A nanobody against a bacterial STAS/SEC14 domain-containing protein

The surface covered by this nanobody was a largely nonpolar stretch of a bacterial STAS/SEC14 domain-containing protein, formed by helices, neighboring strands and a loop. Aromatic and aliphatic side chains made up most of it, with a few polar groups among them. All structures and binding effects described here were computed, and none was measured.

Target sequence: MFEITQCGDNRIDMSFGGKLDSEEMKALLDEFVDKTKDVENGTMLYTIHEFDFPTLSAIGVELTRLPELFRHTRKFKKVAVLAEQQWIRKISELEGMLFPGLDIKGFPPNDTENAEAWLTQ

Starting nanobody sequence: QVQLQESGGGLVQAGGSLRLSCAASGHTSSIKLMGWFRQAPGKEREFVGAISVSKGKTSYADSVKDRFTISRDNAKNTVYLEMNNLKPEDTAVYYCAAGTGYNLFLLGGLESFYWGQGTQVTVSS

Predicted complex (target, then binder):
């Protein structure tokens, strides 16, 4: 399942958890693009719920959608990732290094207060 | 498609060192992150470390920081894991992984995330 919420003033809150099939993944991507189209120098609180270590090939994004996703990800300057699993936090931070001007920082799920404080710095 | 081939596993005494290699083949131009995970018997697969392909930046699990080093040979599409001061708790099957995503949805399957077959590392006490 997933949720994407526009919180006004260039703020998006996202949550993601469990398995998504191809149609749910497409719906997530369509909603992300739609809800971020007017974002400028955005901030995001991204909650990733615990889920099983994936086996690839069952879930994916069509390669033709990568340029669009890249353009919309660049609309953000800071993303705080709330995740219990250390590898999710670490990989998310590394992914942020691929985007100039984007900072991604991981936090444990019980550390929302520090995540919010970091987003406003 | 991307294929990953690990090598370099084996038996080593505690305090010893070992170097693992992972060669990528296929559509390797799409790879943005490469890394290592491990799985001990009866445990869940856990993150060891990763490297960004374009920037060479690394990140490590806390349990292996300062003992393990990831490096990459861009010309050969090969990532290495240097493991030093090995401990019996490092015993596991080590898996190479490669990710092709450019965005925040790189959650082990949002983009194409490829796995090797694994190589066994056994650290004797």
């Amino acid at each position: 399942m997933f949720e994407i919420t526009q919180c006004g003033d260039n703020r998006i809150d996202m949550s993601f958890g469990g398995k998504l099939d191809s149609e749910e993944m497409k719906a997530l991507l369509d909603e992300f693009v739609d809800k971020t189209k007017d974002v400028e120098n955005g901030t995001m609180l991204y909650t990733i719920h615990e889920f099983d270590f994936p086996t690839l090939s069952a879930i994916g994004v069509e390669l033709t959608r990568l340029p669009e996703l890249f353009r919309h990800t660049r609309k953000f300057k800071k993303v705080a990732v709330l995740a219990e699993q250390q590898w999710i936090r670490k990989i998310s931070e590394l992914e942020g290094m691929l985007f100039p001007g984007l900072d991604i920082k991981g936090f444990p799920p019980n550390d929302t207060e520090n995540a919010e404080a970091w987003l406003t710095q | 498609q991307v294929q990953l081939q690990e090598s370099g596993g084996g038996l080593v005494q505690a305090g010893g060192s070992l170097r693992l290699s992972c060669a990528a083949s296929g559509h390797t131009s799409s790879i943005k992150l490469m890394g290592w995970f491990r799985q001990a018997p009866g445990k869940e697969r856990e993150f060891v470390g990763a490297i960004s392909v374009s920037k060479g930046k690394t990140s490590y699990a806390d349990s292996v920081k300062d003992r393990f080093t990831i490096s990459r040979d861009n010309a050969k599409n090969t990532v290495y894991l240097e493991m030093n001061n090995l401990k019996p708790e490092d015993t596991a099957v080590y898996y190479c992984a490669a990710g092709t995503g450019y965005n925040l949805f790189l959650l082990g399957g949002l983009e194409s995330f490829y796995w090797g077959q694994g190589t066994q590392v056994t650290v004797s006490s």

Residues are numbered sequentially along each chain, without an antibody numbering scheme. At the start, the binder's CDR3 reached target F16, Y46, F70 and E95, while its framework covered target F53, W87, K90 and I91. Each mutant was made from the best binder so far, called the parent, and compared with it.

L110I altered a CDR3 leucine that had no stable contact with the target. The mutation was expected to make little difference and was not kept. Isoleucine reached target M25, but exchanging one aliphatic isomer for another apparently added little.

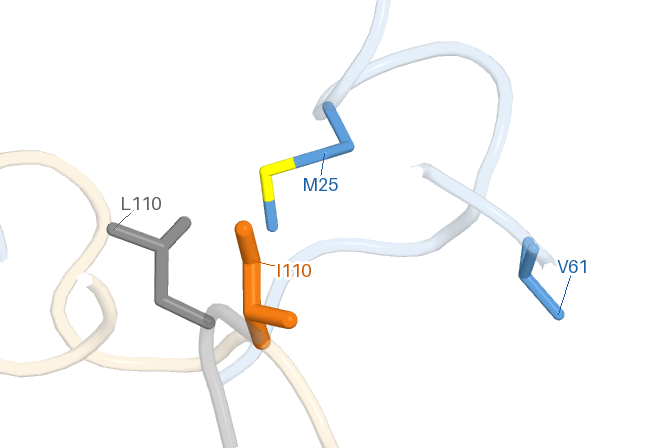
L110I near target M25 and V61, with the old side chain gray, the new one orange and target residues blue. Here and below, any dashes link polar atoms that lie close in one sampled model; the text counts only contacts that most of the models share.

Y102F/L110R/S112R changed three CDR3 residues, of which only Y102 had steady partners, target F70 and F99. Expected binding stayed level, and the parent was retained. The pose shifted, F102 lost those aromatic contacts, R110 lay against target F51 and R112 found no partner. Gains and losses may have canceled.

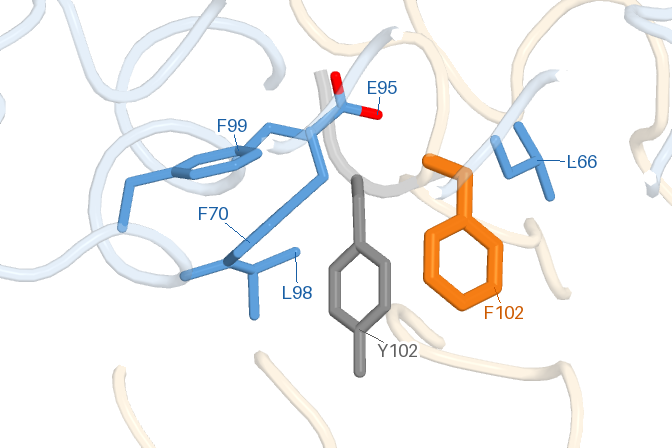
Y102F beside target F70, E95, L98 and F99.

S112T added a methyl group to a CDR3 serine with no lasting target contact. No benefit or harm was expected, so serine stayed. Threonine also went unpartnered, suggesting that this position contributed little.

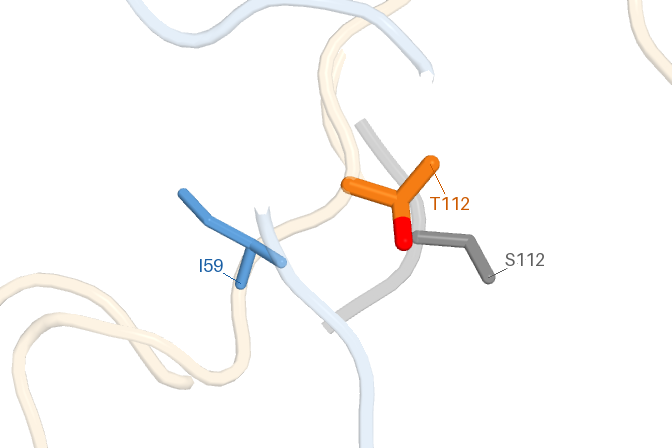
S112T near target I59.

Y102S removed the ring that rested on target F70 and F99. The change was expected to be neutral and was set aside. Serine only grazed target E95 and F99, so the aromatic contact was probably dispensable.

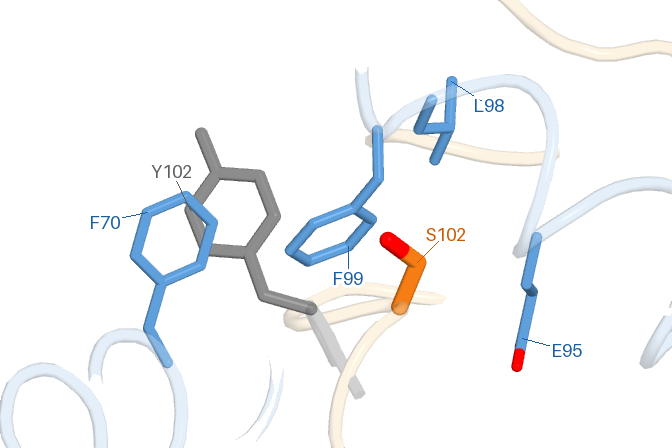
Y102S with target F70, E95, L98 and F99.

G101W/L107W enlarged two CDR3 residues: a glycine that brushed target E95 and L98, and a leucine lying on target F16. The pair was expected neither to help nor to hurt, and the parent stood. W101 met target F70 and L98, while W107 lay among target M14, M25, L28, L29, F32 and L69 and hydrogen-bonded to Y46. Why so much new contact brought no gain was unclear.

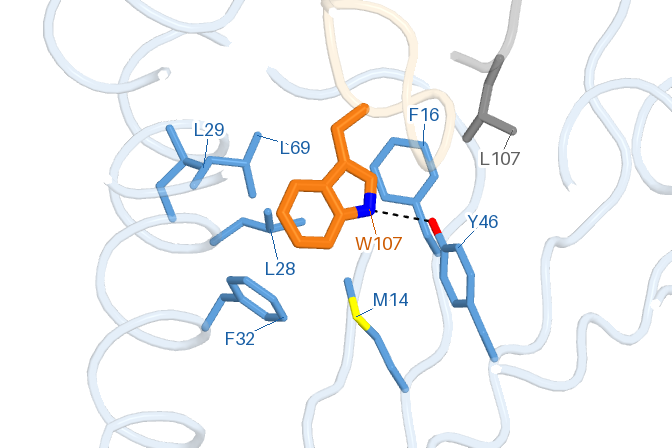
L107W among target F16, L28, F32, Y46 and L69, with the old binder overlaid on the new pose.

S54T/S59K/F105A involved CDR2 residues S54, which skimmed target L98, and S59, which touched target L94, along with CDR3 residue F105, set against target Y46. Predicted binding hardly moved, and the mutant was dropped. In a shifted pose, K59 spanned target L94 and M97, while T54 and A105 touched little. New contacts with target L94 and L98 may have offset framework contacts lost at target F53, W87 and I91.

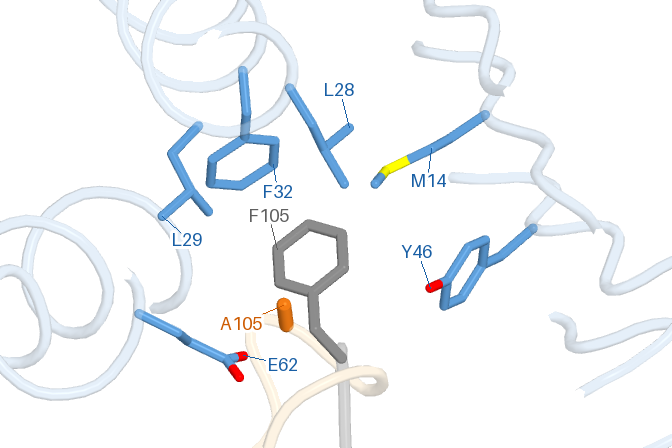
F105A with target M14, L28, F32 and Y46.

N103T replaced a CDR3 asparagine that leaned on target T73 and made a backbone hydrogen bond to target E95. This mutation was expected to help, and the mutant became the parent. Threonine itself made only glancing contact with target L69 and E95, but the backbone of binder F105 gained a hydrogen bond to E95. The β-branched side chain may have favored a useful loop shape, although the contacts alone did not explain the gain.

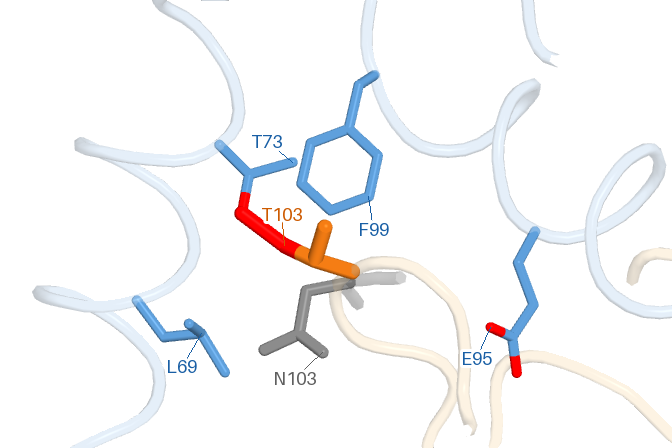
N103T near target L69, T73, E95 and F99.

L33R/L104S made two leucines polar. L33 in CDR1 had rested on target L94 and E95, and the backbone of L104 in CDR3 had bonded to E95. The pair was expected to hurt and was rejected. The mutant could not be placed reliably, leaving its contacts unknown. A charge beside the nonpolar helix face or the loss of leucine bulk in CDR3 could have been responsible.

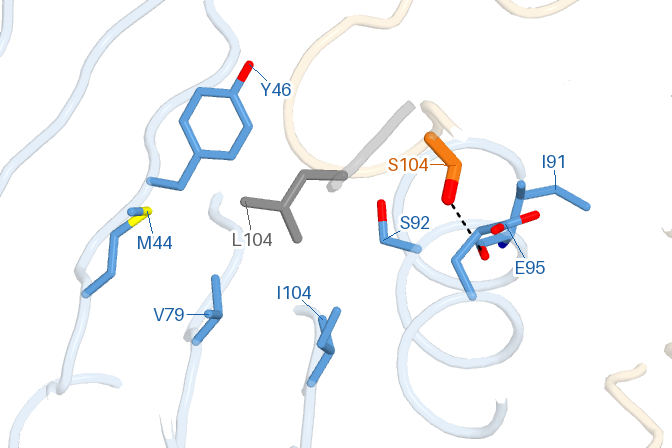
L104S with target M44, Y46, I91, E95 and I104.

In L107Y/F113Q, both in CDR3, the leucine had made a backbone hydrogen bond to target Y46 and the phenylalanine had lain against target F53. These mutations were expected to hurt severely and were discarded. No trustworthy pose emerged. Since position 107 had accepted tryptophan, losing the ring at 113 was the likelier cause, though it was not tested alone.

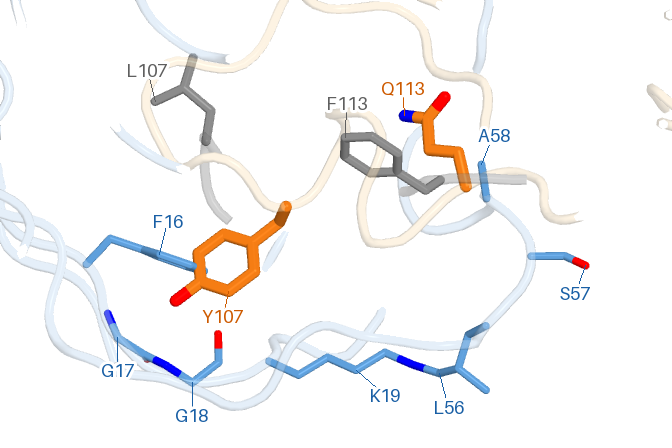
L107Y/F113Q laid onto the parent's pose, near target F16, K19, L56 and A58.

L107R put a charge on the residue whose backbone bonded to target Y46. Little effect was expected, and leucine remained. Arginine lay against target M25, perhaps using its aliphatic stem as a substitute for leucine.

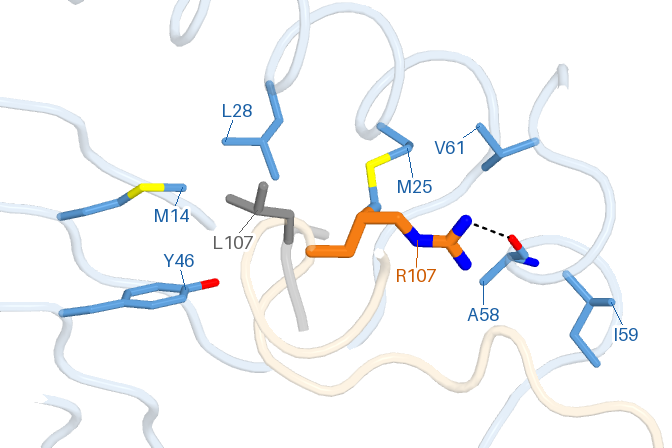
L107R with target M14, M25, L28 and Y46.

L33I/S52L changed the CDR1 leucine on target L94 and E95 and a CDR2 serine just within reach of target L98. Together they were expected to help, and both were carried forward. I33 now sat on target I91 and E95, and L52 covered target L94 and L98. Binder T103 gained side-chain and backbone hydrogen bonds to E95, while binder F105 lost its bond. Fuller aliphatic coverage of this helix plausibly explained the gain, but the two mutations could not be separated.

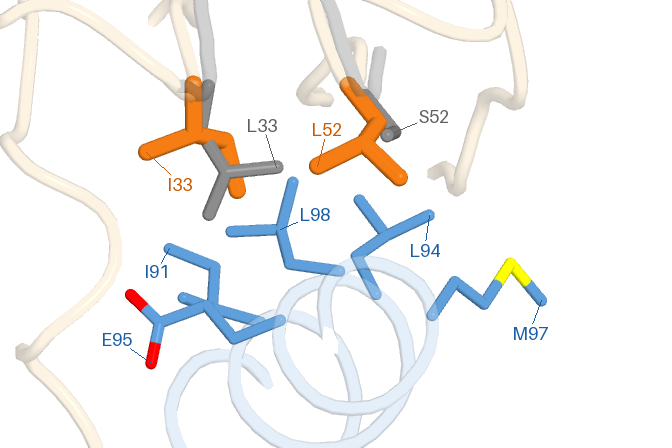
L33I/S52L against target I91, L94, E95, M97 and L98.

T103N/G108I replaced the threonine bonded to target E95 and a CDR3 glycine with no regular partner. The expected net effect was negligible, so the parent was unchanged. N103 barely reached target L66 and E95, whereas I108 nestled against target L28 and Y46. New nonpolar contact may have compensated for the lost hydrogen bonds.

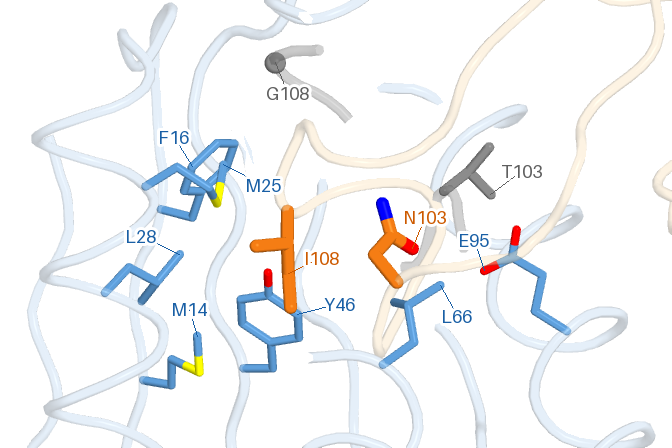
T103N/G108I near target L28, Y46, L66 and E95, with the old binder overlaid on the new pose.

G99F/L106V/L110E altered three CDR3 residues, none in steady contact with the target. The combination was expected to help and became the new parent. Binder F99 settled on target F53 and I91, V106 met target F16 and F51, and E110 remained free. Binder D62 lost its salt bridge to target K90 and a hydrogen bond to target Q86. The added hydrophobic packing presumably outweighed these losses, with no single mutation shown to be responsible.

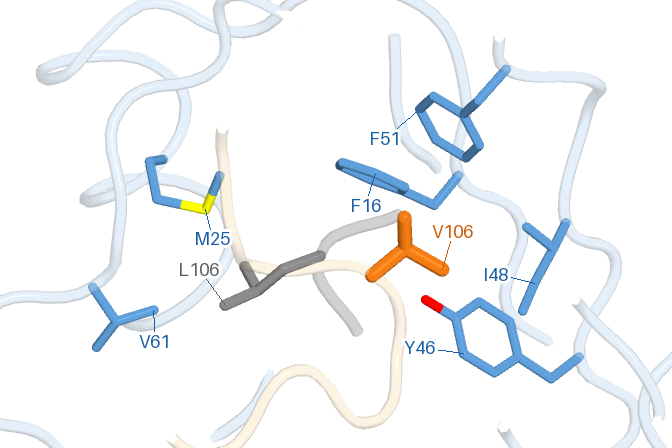
L106V with target F16, M25, Y46 and F51.

Y102F/V106L/E110L changed the tyrosine on target F70 and L98, the valine on target F16 and F51, and the free glutamate. Binding was expected to be much the same, and the mutant was not adopted. F102 kept only target L98, L106 moved to target L69, and L110 skirted target S57, A58 and I59. Tolerance of both reversions pointed indirectly to binder F99 as the source of the preceding gain.

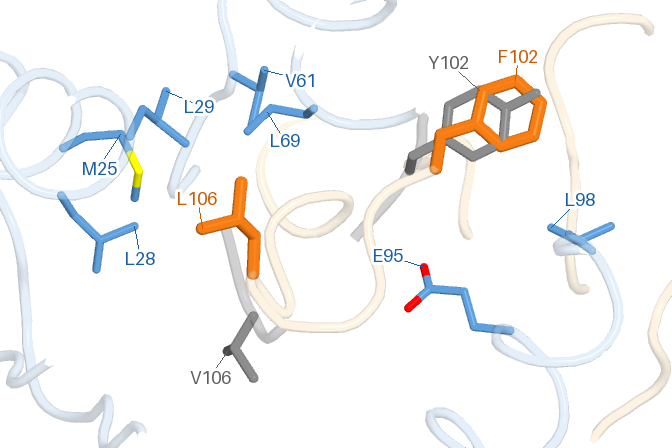
Y102F/V106L near target M25, L69, E95 and L98.

E110V removed the charge from the unpartnered glutamate. It was expected to have no appreciable effect, and glutamate stayed. Valine only brushed target A58 and I59, probably burying too little surface to matter.

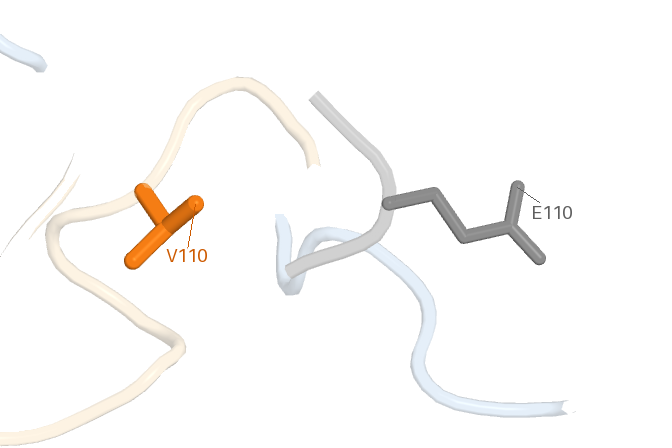
E110V, with the old binder overlaid on the new pose and no target residue close enough to be drawn.

I33F/L52S/T103N replaced the isoleucine on target I91 and E95, the leucine on target L94, M97 and L98, and the threonine bonded to target E95. This set was expected to hurt greatly and was rejected. F33 lay on target L94, E95 and L98 but left I91, S52 scarcely touched the helix, and N103 made only a backbone bond to E95. Binder K57 and S59 also lost target L94. A poorer fit along this helix was the likely cause, with each mutation's share unknown.

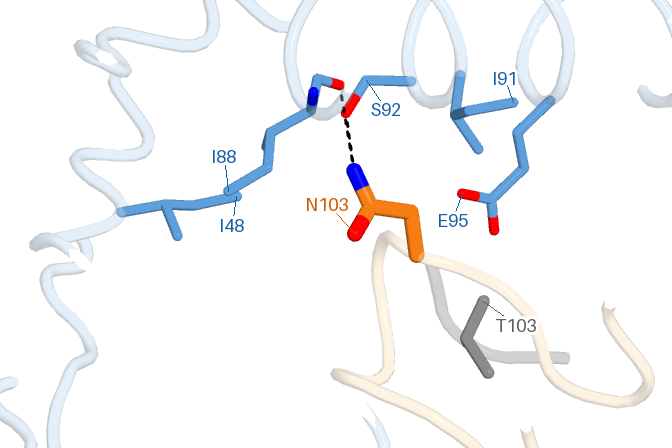
T103N near target I88, I91, S92 and E95.

E110Y placed a ring where glutamate had no steady contact. It was expected to leave binding essentially unchanged and was not kept. Tyrosine reached target F16 and F51, which binder V106 had already covered in the parent, so the contact may have been redundant.

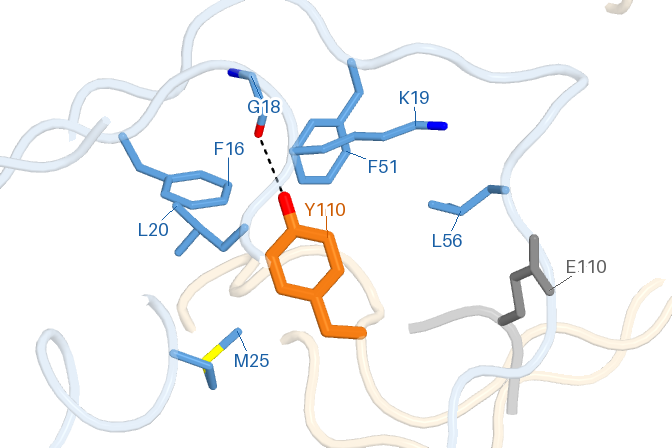
E110Y near target F16, M25, F51 and L56, with the old binder overlaid on the new pose.

The best design overall was L33I/S52L/G99F/N103T/L106V/L110E. It was expected to bind far better than the starting nanobody, although its modeled interface was only moderately certain.

Final nanobody sequence: QVQLQESGGGLVQAGGSLRLSCAASGHTSSIKIMGWFRQAPGKEREFVGAILVSKGKTSYADSVKDRFTISRDNAKNTVYLEMNNLKPEDTAVYYCAAFTGYTLFVLGGEESFYWGQGTQVTVSS

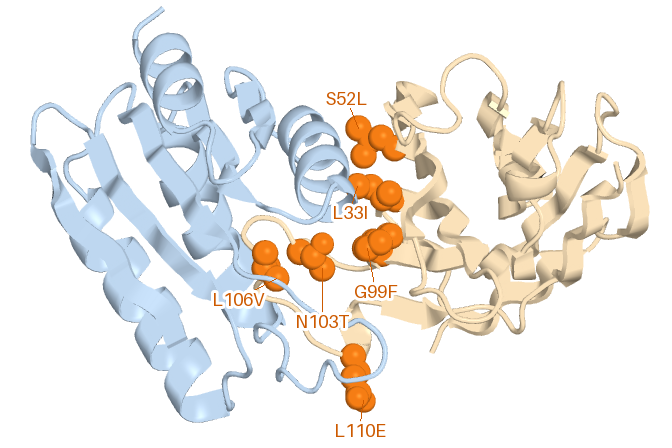
The final complex, with the target pale blue, the binder pale orange and side chains that differ from the start shown as orange spheres.

The predictions favored close nonpolar coverage of target I91, L94, M97 and L98, supplied by aliphatic side chains at binder positions 33 and 52. They favored threonine at 103, which in the final model hydrogen-bonded to target E95, as did the backbone of binder L104. Aromatic rings at binder 37, 47, 99, 113 and 115 covered the patch around target F53 and W87, though their individual contributions were not established. Binder positions 102, 107, 110 and 112 tolerated varied chemistry, and extra contacts at 107 or 110 brought no predicted gain. The changes to avoid, each seen only in combination, were polar replacements at 33, 104 or 113, and a bulky ring at 33 together with a return to serine at 52 and asparagine at 103.